# Substitutions in a nanobody against a cyanobacterial EF-hand protein

The target was an EF-hand domain-containing protein from Cyanophyceae, possibly a single domain of a longer chain.

Target sequence: MATEQELRSLFDKLDRDQDGKVSLNDIFLSPGLSTIILLETSTNTPQELLAQSNLDKNDSITYEELKKVVKKAGNLT

The binder was a 125-residue nanobody, numbered here sequentially rather than by an antibody scheme.

Starting sequence: EVQLVESGGGLVQAGGSLRLFCAASGFSGTIYVDAWLRQAPGKRREWVAYIFDDGETEYADSVRDRFTISRDNAKNTVSLQMNSLKPEDTAIYFCAAVYYEYDEEEGEYEPKKHWGQGTQVTVSS

Here is the predicted structure of the unmutated complex.
């Protein structure tokens, strides 16, 4: 995936506390990050992705957790 | 209603060139990224090129230096110039857009993705 380095860089910019976690709401308000996520998955909205992953927009996740969510929701055709 | 319509696909010999177009209509929000993706028979859909709203571009390594994505904001179109085509470039090419719409119920903008119908590109050896 050619965008992994970009995904990591954008995630780190949102991690203001440098605690390794960012809320899903903040992720989806970021145009760069949300764009990469939606383009890399089969879902068309954050609501679809959250429902598939059984997550809430107020949950905070790590970068590795975000990667797992995107991979699981990826286009596996 | 939001629509993305691809055109310009067809049959071309290896080493040739082809230009794809994607016309966008019905968008009420700001498009932040336009993209081209492709899906070859029996393979997963893969990204080809992105163009961001500030004009920055990214390309997959397999097409870098051969393909060029561009956008005409006045006509709301995105194009993909494909040069030095190879048989492995054979695929259905899709354009996609990620845009934000204001959701009055939530009081905030929400990102959405929309796909076109696809256009076939066939590169003969």
């Amino acid at each position: 995936m050619a965008t992994e380095q970009e995904l990591r860089s954008l995630f780190d910019k949102l991690d203001r506390d440098q605690d390794g976690k960012v809320s899903l709401n903040d992720i989806f308000l970021s145009p760069g990050l949300s764009t990469i996520i939606l383009l890399e998955t089969s879902t068309n909205t954050p609501q679809e992705l959250l429902a598939q992953s059984n997550l809430d927009k107020n949950d905070s996740i790590t970068y590795e957790e975000l990667k797992k969510v995107v991979k699981k929701a990826g286009n596996l055709t | 209603e939001v629509q993305l319509v691809e055109s310009g696909g067809g049959l071309v010999q290896a080493g040739g060139s082809l230009r794809l177009f994607c016309a966008a209509s019905g968008f009420s929000g700001t498009i932040y990224v336009d993209a081209w993706l492709r899906q070859a028979p029996g393979k997963r859909r893969e990204w080809v090129a992105y163009i961001f709203d500030d004009g920055e571009t990214e390309y997959a390594d397999s097409v870098r230096d051969r393909f060029t994505i561009s956008r005409d904001n006045a006509k709301n179109t995105v194009s993909l110039q494909m040069n030095s085509l190879k048989p492995e470039d054979t695929a259905i090419y899709f354009c996609a857009a990620v845009y934000y719409e204001y959701d009055e119920e939530e009081g905030e903008y929400e990102p959405k993705k929309h796909w076109g119908q696809g256009t076939q590109v066939t590169v003969s050896s």

The site was largely helical, taking in target residues from Leu24 to Leu50, including a loop at Ser42 to Thr45, along with outlying residues such as Glu6 and Lys57. All structures and binding outcomes here were computed, not measured.

Each mutant was built on the best design so far, the current lead, and compared with it. The starting design could not be placed reliably on the target.

## Glu110→Lys and Pro111→Ser

Both residues lay in CDR3, the third binding loop, with no assignable contacts. The prediction for this pair was worse binding. The mutant could not be placed either, so contacts offered no explanation, and it was dropped.

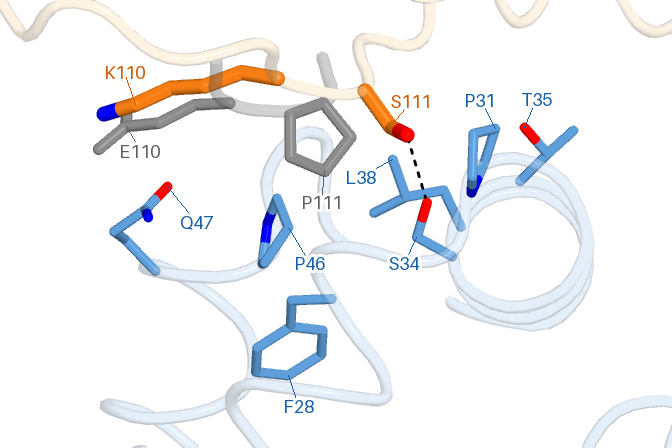
Glu110→Lys and Pro111→Ser with target Phe28, Pro31 and Pro46, showing old side chains in gray, new ones in orange and target residues in blue. Each close-up shows one of several predicted models, with close polar atoms joined by dashes; some don't hold up in repeat predictions, and the text doesn't count them.

## Pro111→Gln

The same proline, its contacts unknown, was replaced alone. The result was a looser predicted binder than the current lead. Again there was no reliable placement to interpret, and proline stayed.

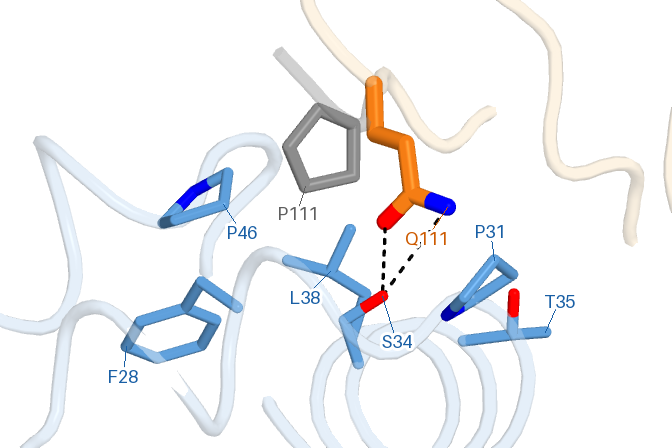
Pro111→Gln with target Pro31, Ser34 and Thr35.

## Glu58→Arg

Glu58, in CDR2, had no known partner. The arginine mutant was expected to bind on par with the current lead. Arg58 formed a salt bridge with target Glu6, but this plausible pairing brought no overall gain and was not kept.

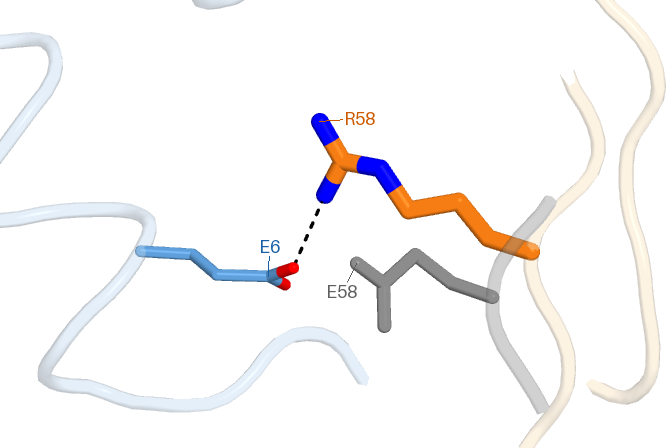
Glu58→Arg with target Glu6.

## Val98→Ile and Lys112→Ile

Neither CDR3 residue had defined contacts. With both replaced, the modelled grip was about as tight as the current lead's. Ile98 lay against target Thr35, Leu38 and Leu39, and Ile112 against Thr45. Why this packing gave no benefit was unclear, and the pair was set aside.

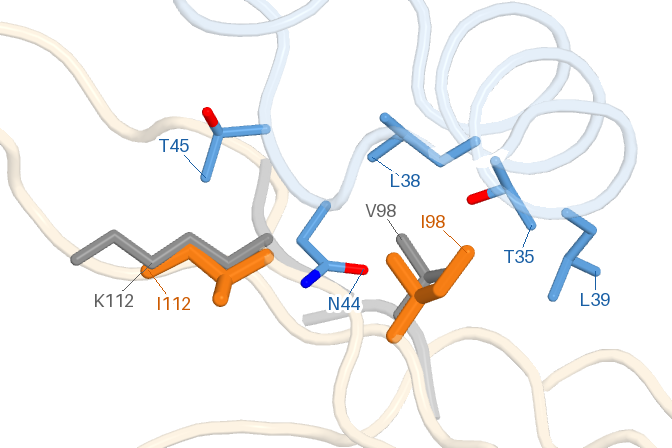
Val98→Ile and Lys112→Ile with target Thr35, Leu39 and Thr45.

## Glu58→Tyr and Tyr100→Arg

These CDR2 and CDR3 residues also lacked established partners. Replacing them left predicted binding essentially unaltered. Tyr58 rested against target Glu6, while Arg100 found no consistent contact. The starting design remained the current lead.

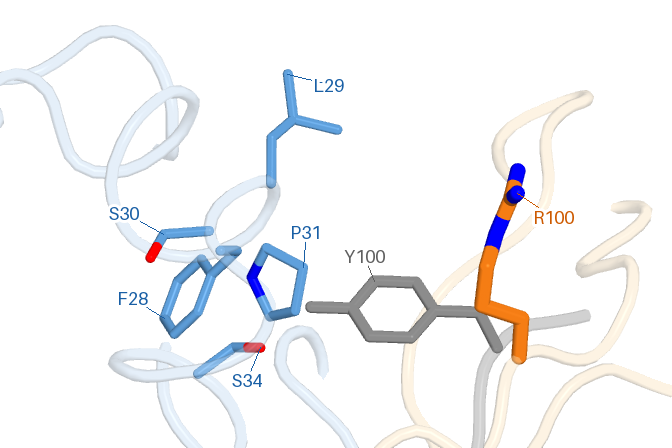
Tyr100→Arg with target Phe28, Leu29 and Pro31.

## Phe52→Tyr, Glu106→Trp, Glu110→Leu and Lys113→Met

One CDR2 residue and three charged CDR3 residues changed, none with known contacts. This mutant was predicted to bind more tightly and became the current lead.

Trp106 nestled among target Asn25, Phe28, Gln47, Leu50 and Lys57. Met113 met target Leu38, Leu39 and Asn44, with a hydrogen bond between its backbone and that of Asn44. Tyr52 and Leu110 only grazed the target. Trading charges for nonpolar surface probably suited the target's hydrophobic patches, though no single substitution could be credited.

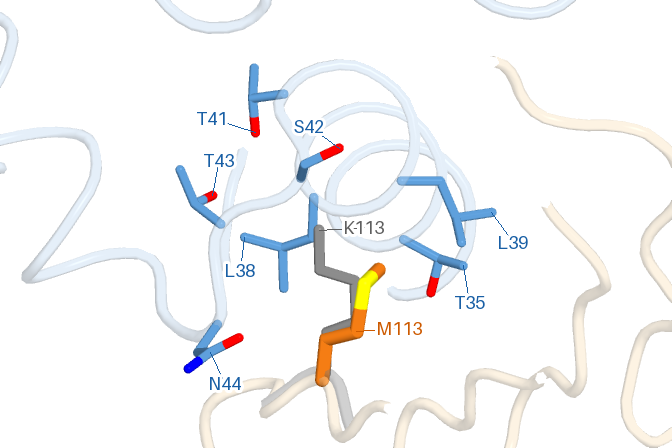
Lys113→Met with target Leu38, Leu39 and Asn44.

## Val98→Ile and Lys112→Val

Val98 had only brushed target Thr35, while Lys112 lay against Thr45. The computed verdict was better binding, and both substitutions were kept.

Ile98 reached target Thr35 and Leu39, and Val112 retained Thr45. Framework Trp47 gained contacts with target Leu39 and Glu40, and the Met113 backbone gained a hydrogen bond to Asn44. Closer packing may have helped, although a similar pair had done nothing for the starting design.

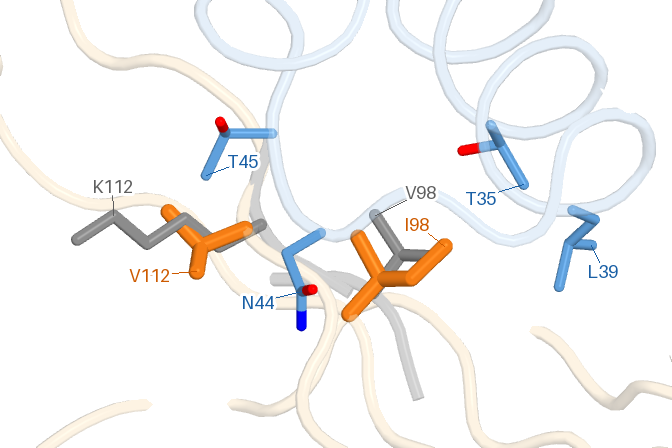
Val98→Ile and Lys112→Val with target Thr35, Leu39 and Thr45.

## Tyr50→Phe

Tyr50, in CDR2, leaned on target Leu39. Removing its hydroxyl gave a binder predicted to be about as tight as the current lead. Phe50 held the same contact, suggesting that the ring sufficed. Tyrosine stayed.

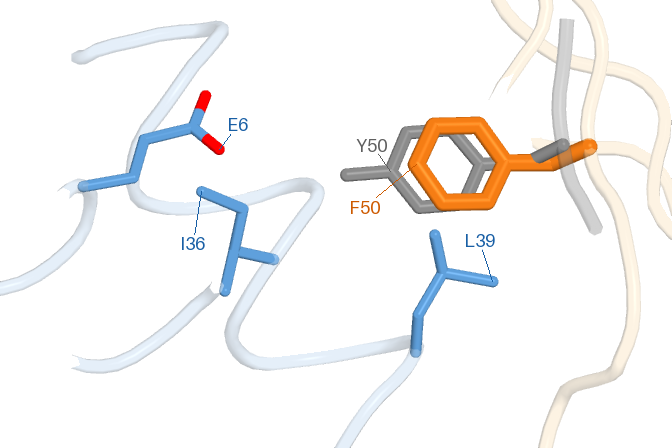
Tyr50→Phe with target Glu6, Ile36 and Leu39.

## Tyr50→Phe, Glu108→Ile, Leu110→Phe and Pro111→Leu

Tyr50 touched target Leu39, Glu108 touched Leu29, and Pro111 touched Leu38 and Pro46. Leu110 skimmed target Phe28, Leu29 and Gln47. The mutant was expected to show far weaker binding than the current lead and was discarded.

It could no longer be placed reliably. Since Tyr50→Phe alone had been tolerated, the CDR3 substitutions may have crowded or reshaped the loop, but no contacts were available to confirm this.

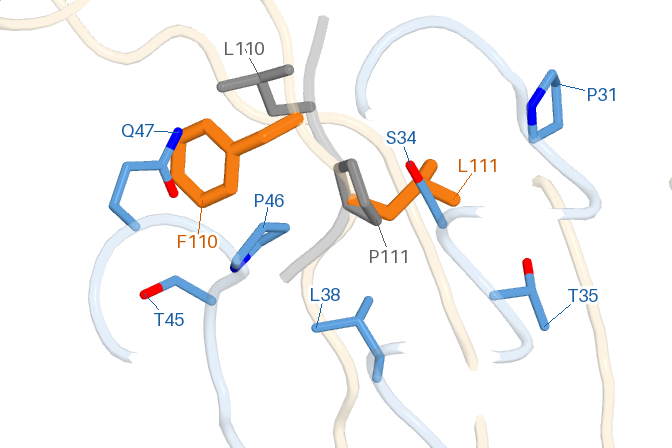
Leu110→Phe and Pro111→Leu with target Leu38, Pro46 and Gln47.

## Pro111→Gln

Pro111 still rested against target Leu38 and Pro46. Once it was replaced by glutamine, the binder was predicted to grip far more tightly, and it became the current lead.

Gln111 hydrogen-bonded to the backbone of target Pro31 and Thr35 and to the side chains of Ser34 and Thr35. Framework Arg44 gained a hydrogen bond to the target's Ala73 backbone, while binder Val33 and Met113 lost some packing. The same substitution had hurt the starting design, so glutamine's amide probably helped only once other residues positioned the loop.

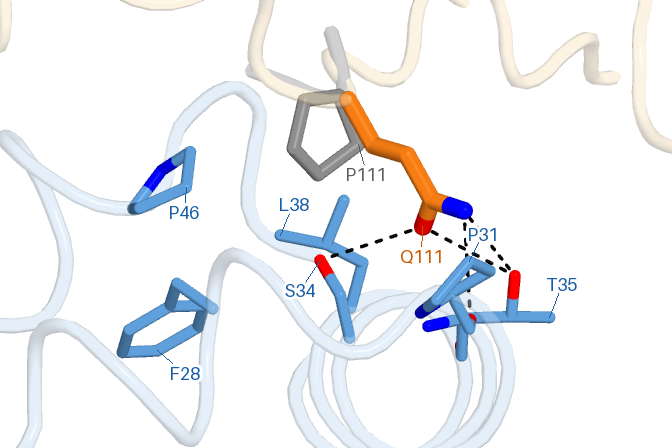
Pro111→Gln with target Pro31, Ser34 and Thr35.

## Asp103→Thr

Asp103, in CDR3, hydrogen-bonded to target Gln47. The substitution produced no appreciable change in predicted binding. Thr103 touched Gln47 without that bond, suggesting it contributed little. Aspartate was retained.

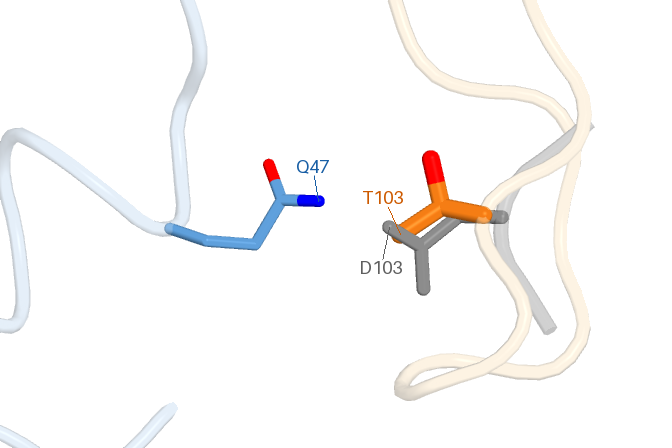
Asp103→Thr with target Gln47.

## Tyr100→Trp, Glu105→Asp, Leu110→Ile and Gln111→Leu

Tyr100 grazed target Pro31, Glu105 grazed Lys57, and Leu110 skimmed Phe28, Leu29 and Pro46, while Gln111 held its hydrogen bonds. The mutant was predicted to bind about as well as the current lead and was not adopted.

Trp100 met target Pro31, Asp105 hydrogen-bonded to Gln47, Ile110 met Pro46, and Leu111 covered Pro31 and Ser34. Binder Trp106 also reached target Leu29. These contacts may have offset the loss of glutamine's bonds.

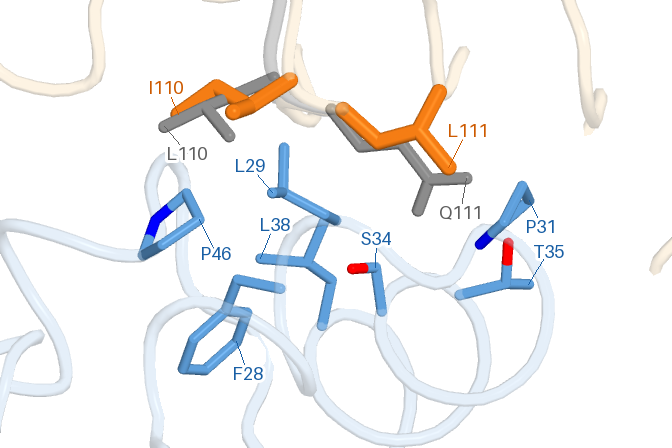
Leu110→Ile and Gln111→Leu with target Pro31, Ser34 and Pro46.

## Glu108→Ala

Glu108 lay against target Leu29. The computed call was no difference. Ala108 scarcely reached Leu29, implying that this contact mattered little. Glutamate stayed.

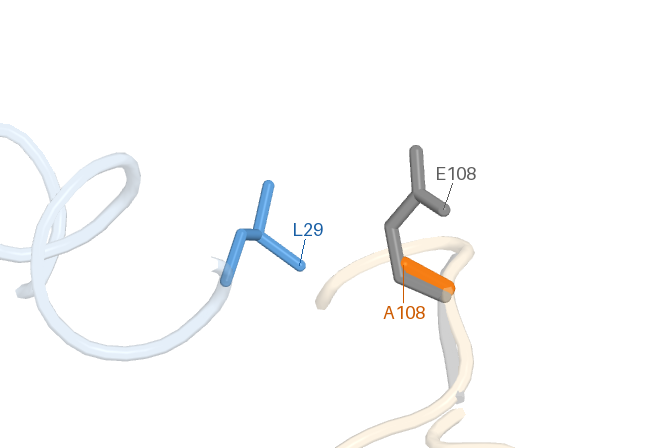
Glu108→Ala with target Leu29.

## Glu58→Arg and Gln111→Leu

Glu58 sat near the similarly charged target Glu6, and Gln111 bonded to target Pro31, Ser34 and Thr35. The resulting mutant was a tighter predicted binder and became the current lead.

Arg58 formed a salt bridge with target Glu6, and Leu111 settled against Pro31 and Ser34. Binder Trp47 and Tyr52 gained contacts with target Thr3 and Thr35, respectively, while Arg44 lost its bond to Ala73. Turning repulsion into attraction was a plausible cause, but neither substitution was isolated here, and Arg58 had not helped the poorly placed starting design.

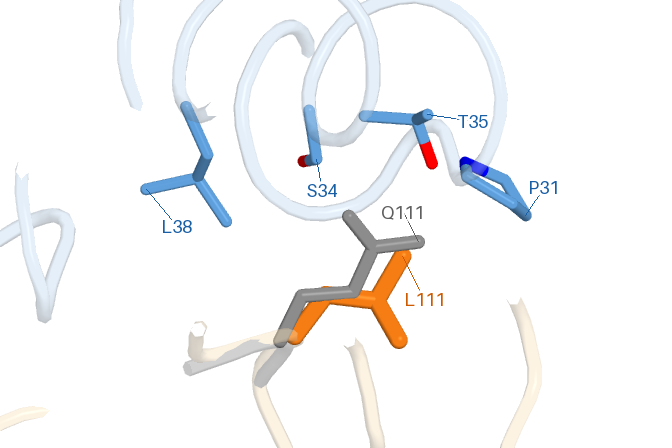
Gln111→Leu with target Pro31, Ser34 and Thr35.

## Trp106→Tyr and Leu110→Gly

Trp106 hydrogen-bonded to target Asn25 and also contacted Phe28, Pro46, Gln47, Leu50 and Lys57. Leu110 rested on target Pro46. The mutant was expected to bind far more weakly than the current lead and was rejected.

Tyr106 kept only target Lys57, and Gly110 had no lasting contact. The smaller ring probably buried less surface, and glycine may also have loosened the loop.

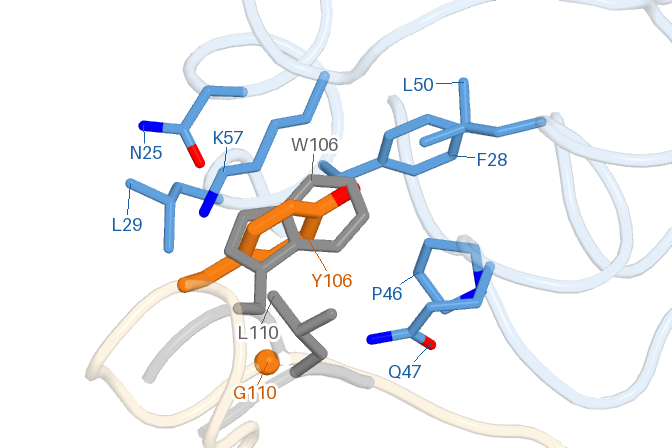
Trp106→Tyr and Leu110→Gly with target Phe28, Pro46 and Lys57.

## Val33→Ile and Trp106→Tyr

Val33, in CDR1, touched target Thr35, and Trp106 occupied its broad patch. With both replaced, the modelled grip was looser than the current lead's, so neither substitution was kept.

Ile33 still touched target Thr35. Tyr106 retained target Asn25, Gln47 and Lys57 but lost Phe28, Pro46, Leu50 and the hydrogen bond. This again pointed to the value of tryptophan's larger ring, although contacts shifted elsewhere too and Ile33 may have contributed.

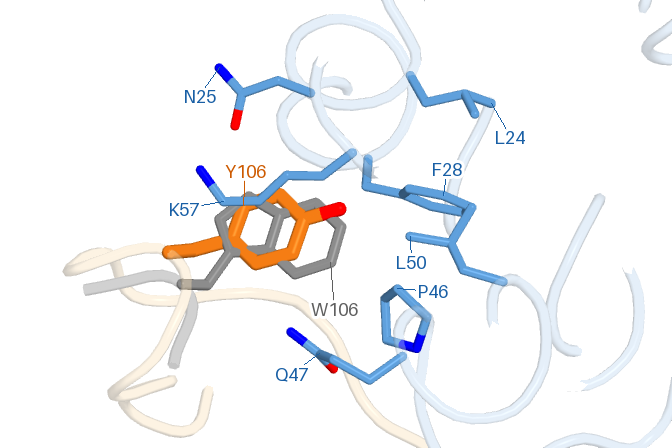
Trp106→Tyr with target Asn25, Phe28 and Leu50.

## Asp103→Thr

Asp103 still hydrogen-bonded to target Gln47. Threonine again left predicted binding essentially unaltered and was not kept. Thr103 lay against target Gln47 while binder Trp106 lost contact with it, apparently at little cost.

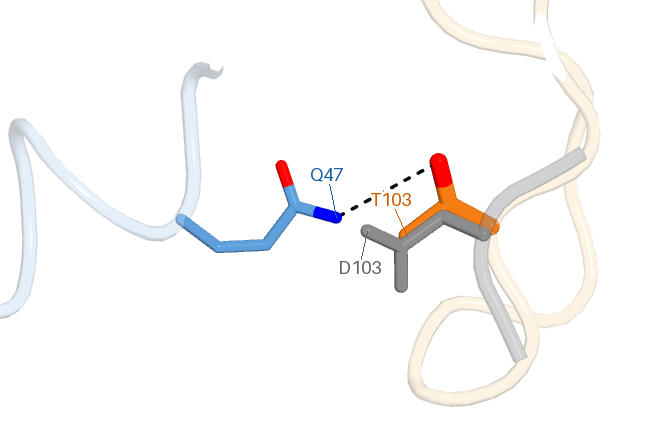
Asp103→Thr with target Gln47.

## Asp103→Thr, Glu105→Asp, Glu108→Ala and Tyr109→Asp

Asp103 and Glu105 hydrogen-bonded to target Gln47, while Glu108 touched target Leu29 and Tyr109 brushed it. The mutant was predicted to bind about as well as the current lead, which stayed in place.

Thr103 touched target Gln47, the Asp105 backbone hydrogen-bonded to Lys57, and Ala108 and Asp109 grazed Leu29. These CDR3 positions appeared tolerant even when changed together.

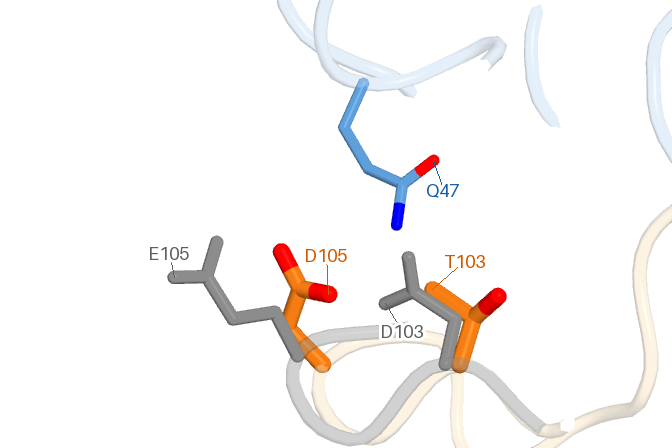
Asp103→Thr and Glu105→Asp with target Gln47.

## The final design and what the target wanted

The best design came from the Glu58→Arg and Gln111→Leu mutant and was predicted to bind far better than the start. Altogether it carried Phe52→Tyr, Glu58→Arg, Val98→Ile, Glu106→Trp, Glu110→Leu, Pro111→Leu, Lys112→Val and Lys113→Met, and its interface was modelled with confidence.

Final sequence: EVQLVESGGGLVQAGGSLRLFCAASGFSGTIYVDAWLRQAPGKRREWVAYIYDDGETRYADSVRDRFTISRDNAKNTVSLQMNSLKPEDTAIYFCAAIYYEYDEEWGEYLLVMHWGQGTQVTVSS

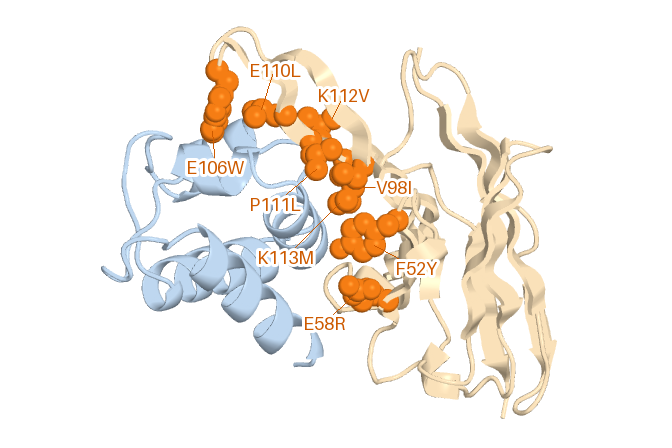
The final complex, with the target in pale blue, the binder in pale orange and side chains differing from the start as orange spheres.

The predictions favored a CDR3 with a largely nonpolar contact face. Trp106 spanned the target patch around Phe28, Pro46 and Leu50. Ile98 and Met113 together covered target Thr35, Leu38 and Leu39, while Leu110 and Val112 met target Pro46 and Thr45. Binder position 111 accepted either hydrogen-bonding glutamine or nonpolar leucine beside target Pro31 and Ser34, depending on the surrounding sequence.

Outside CDR3, the favored design set a positive Arg58 opposite target Glu6, aromatic Trp47 and Tyr50 against target Leu39, and framework Trp115 along the target's Ser42 to Asn44 loop. Binder positions 103, 105, 108 and 109 tolerated the substitutions tried without gaining from them.

The predictions disfavored mutants that shrank Trp106 to tyrosine, especially alongside glycine at 110, and the combination of bulky hydrophobic replacements at 108, 110 and 111. They also suggested an order of work: polar partners at 58 and 111 featured in gains only after the nonpolar contacts were in place.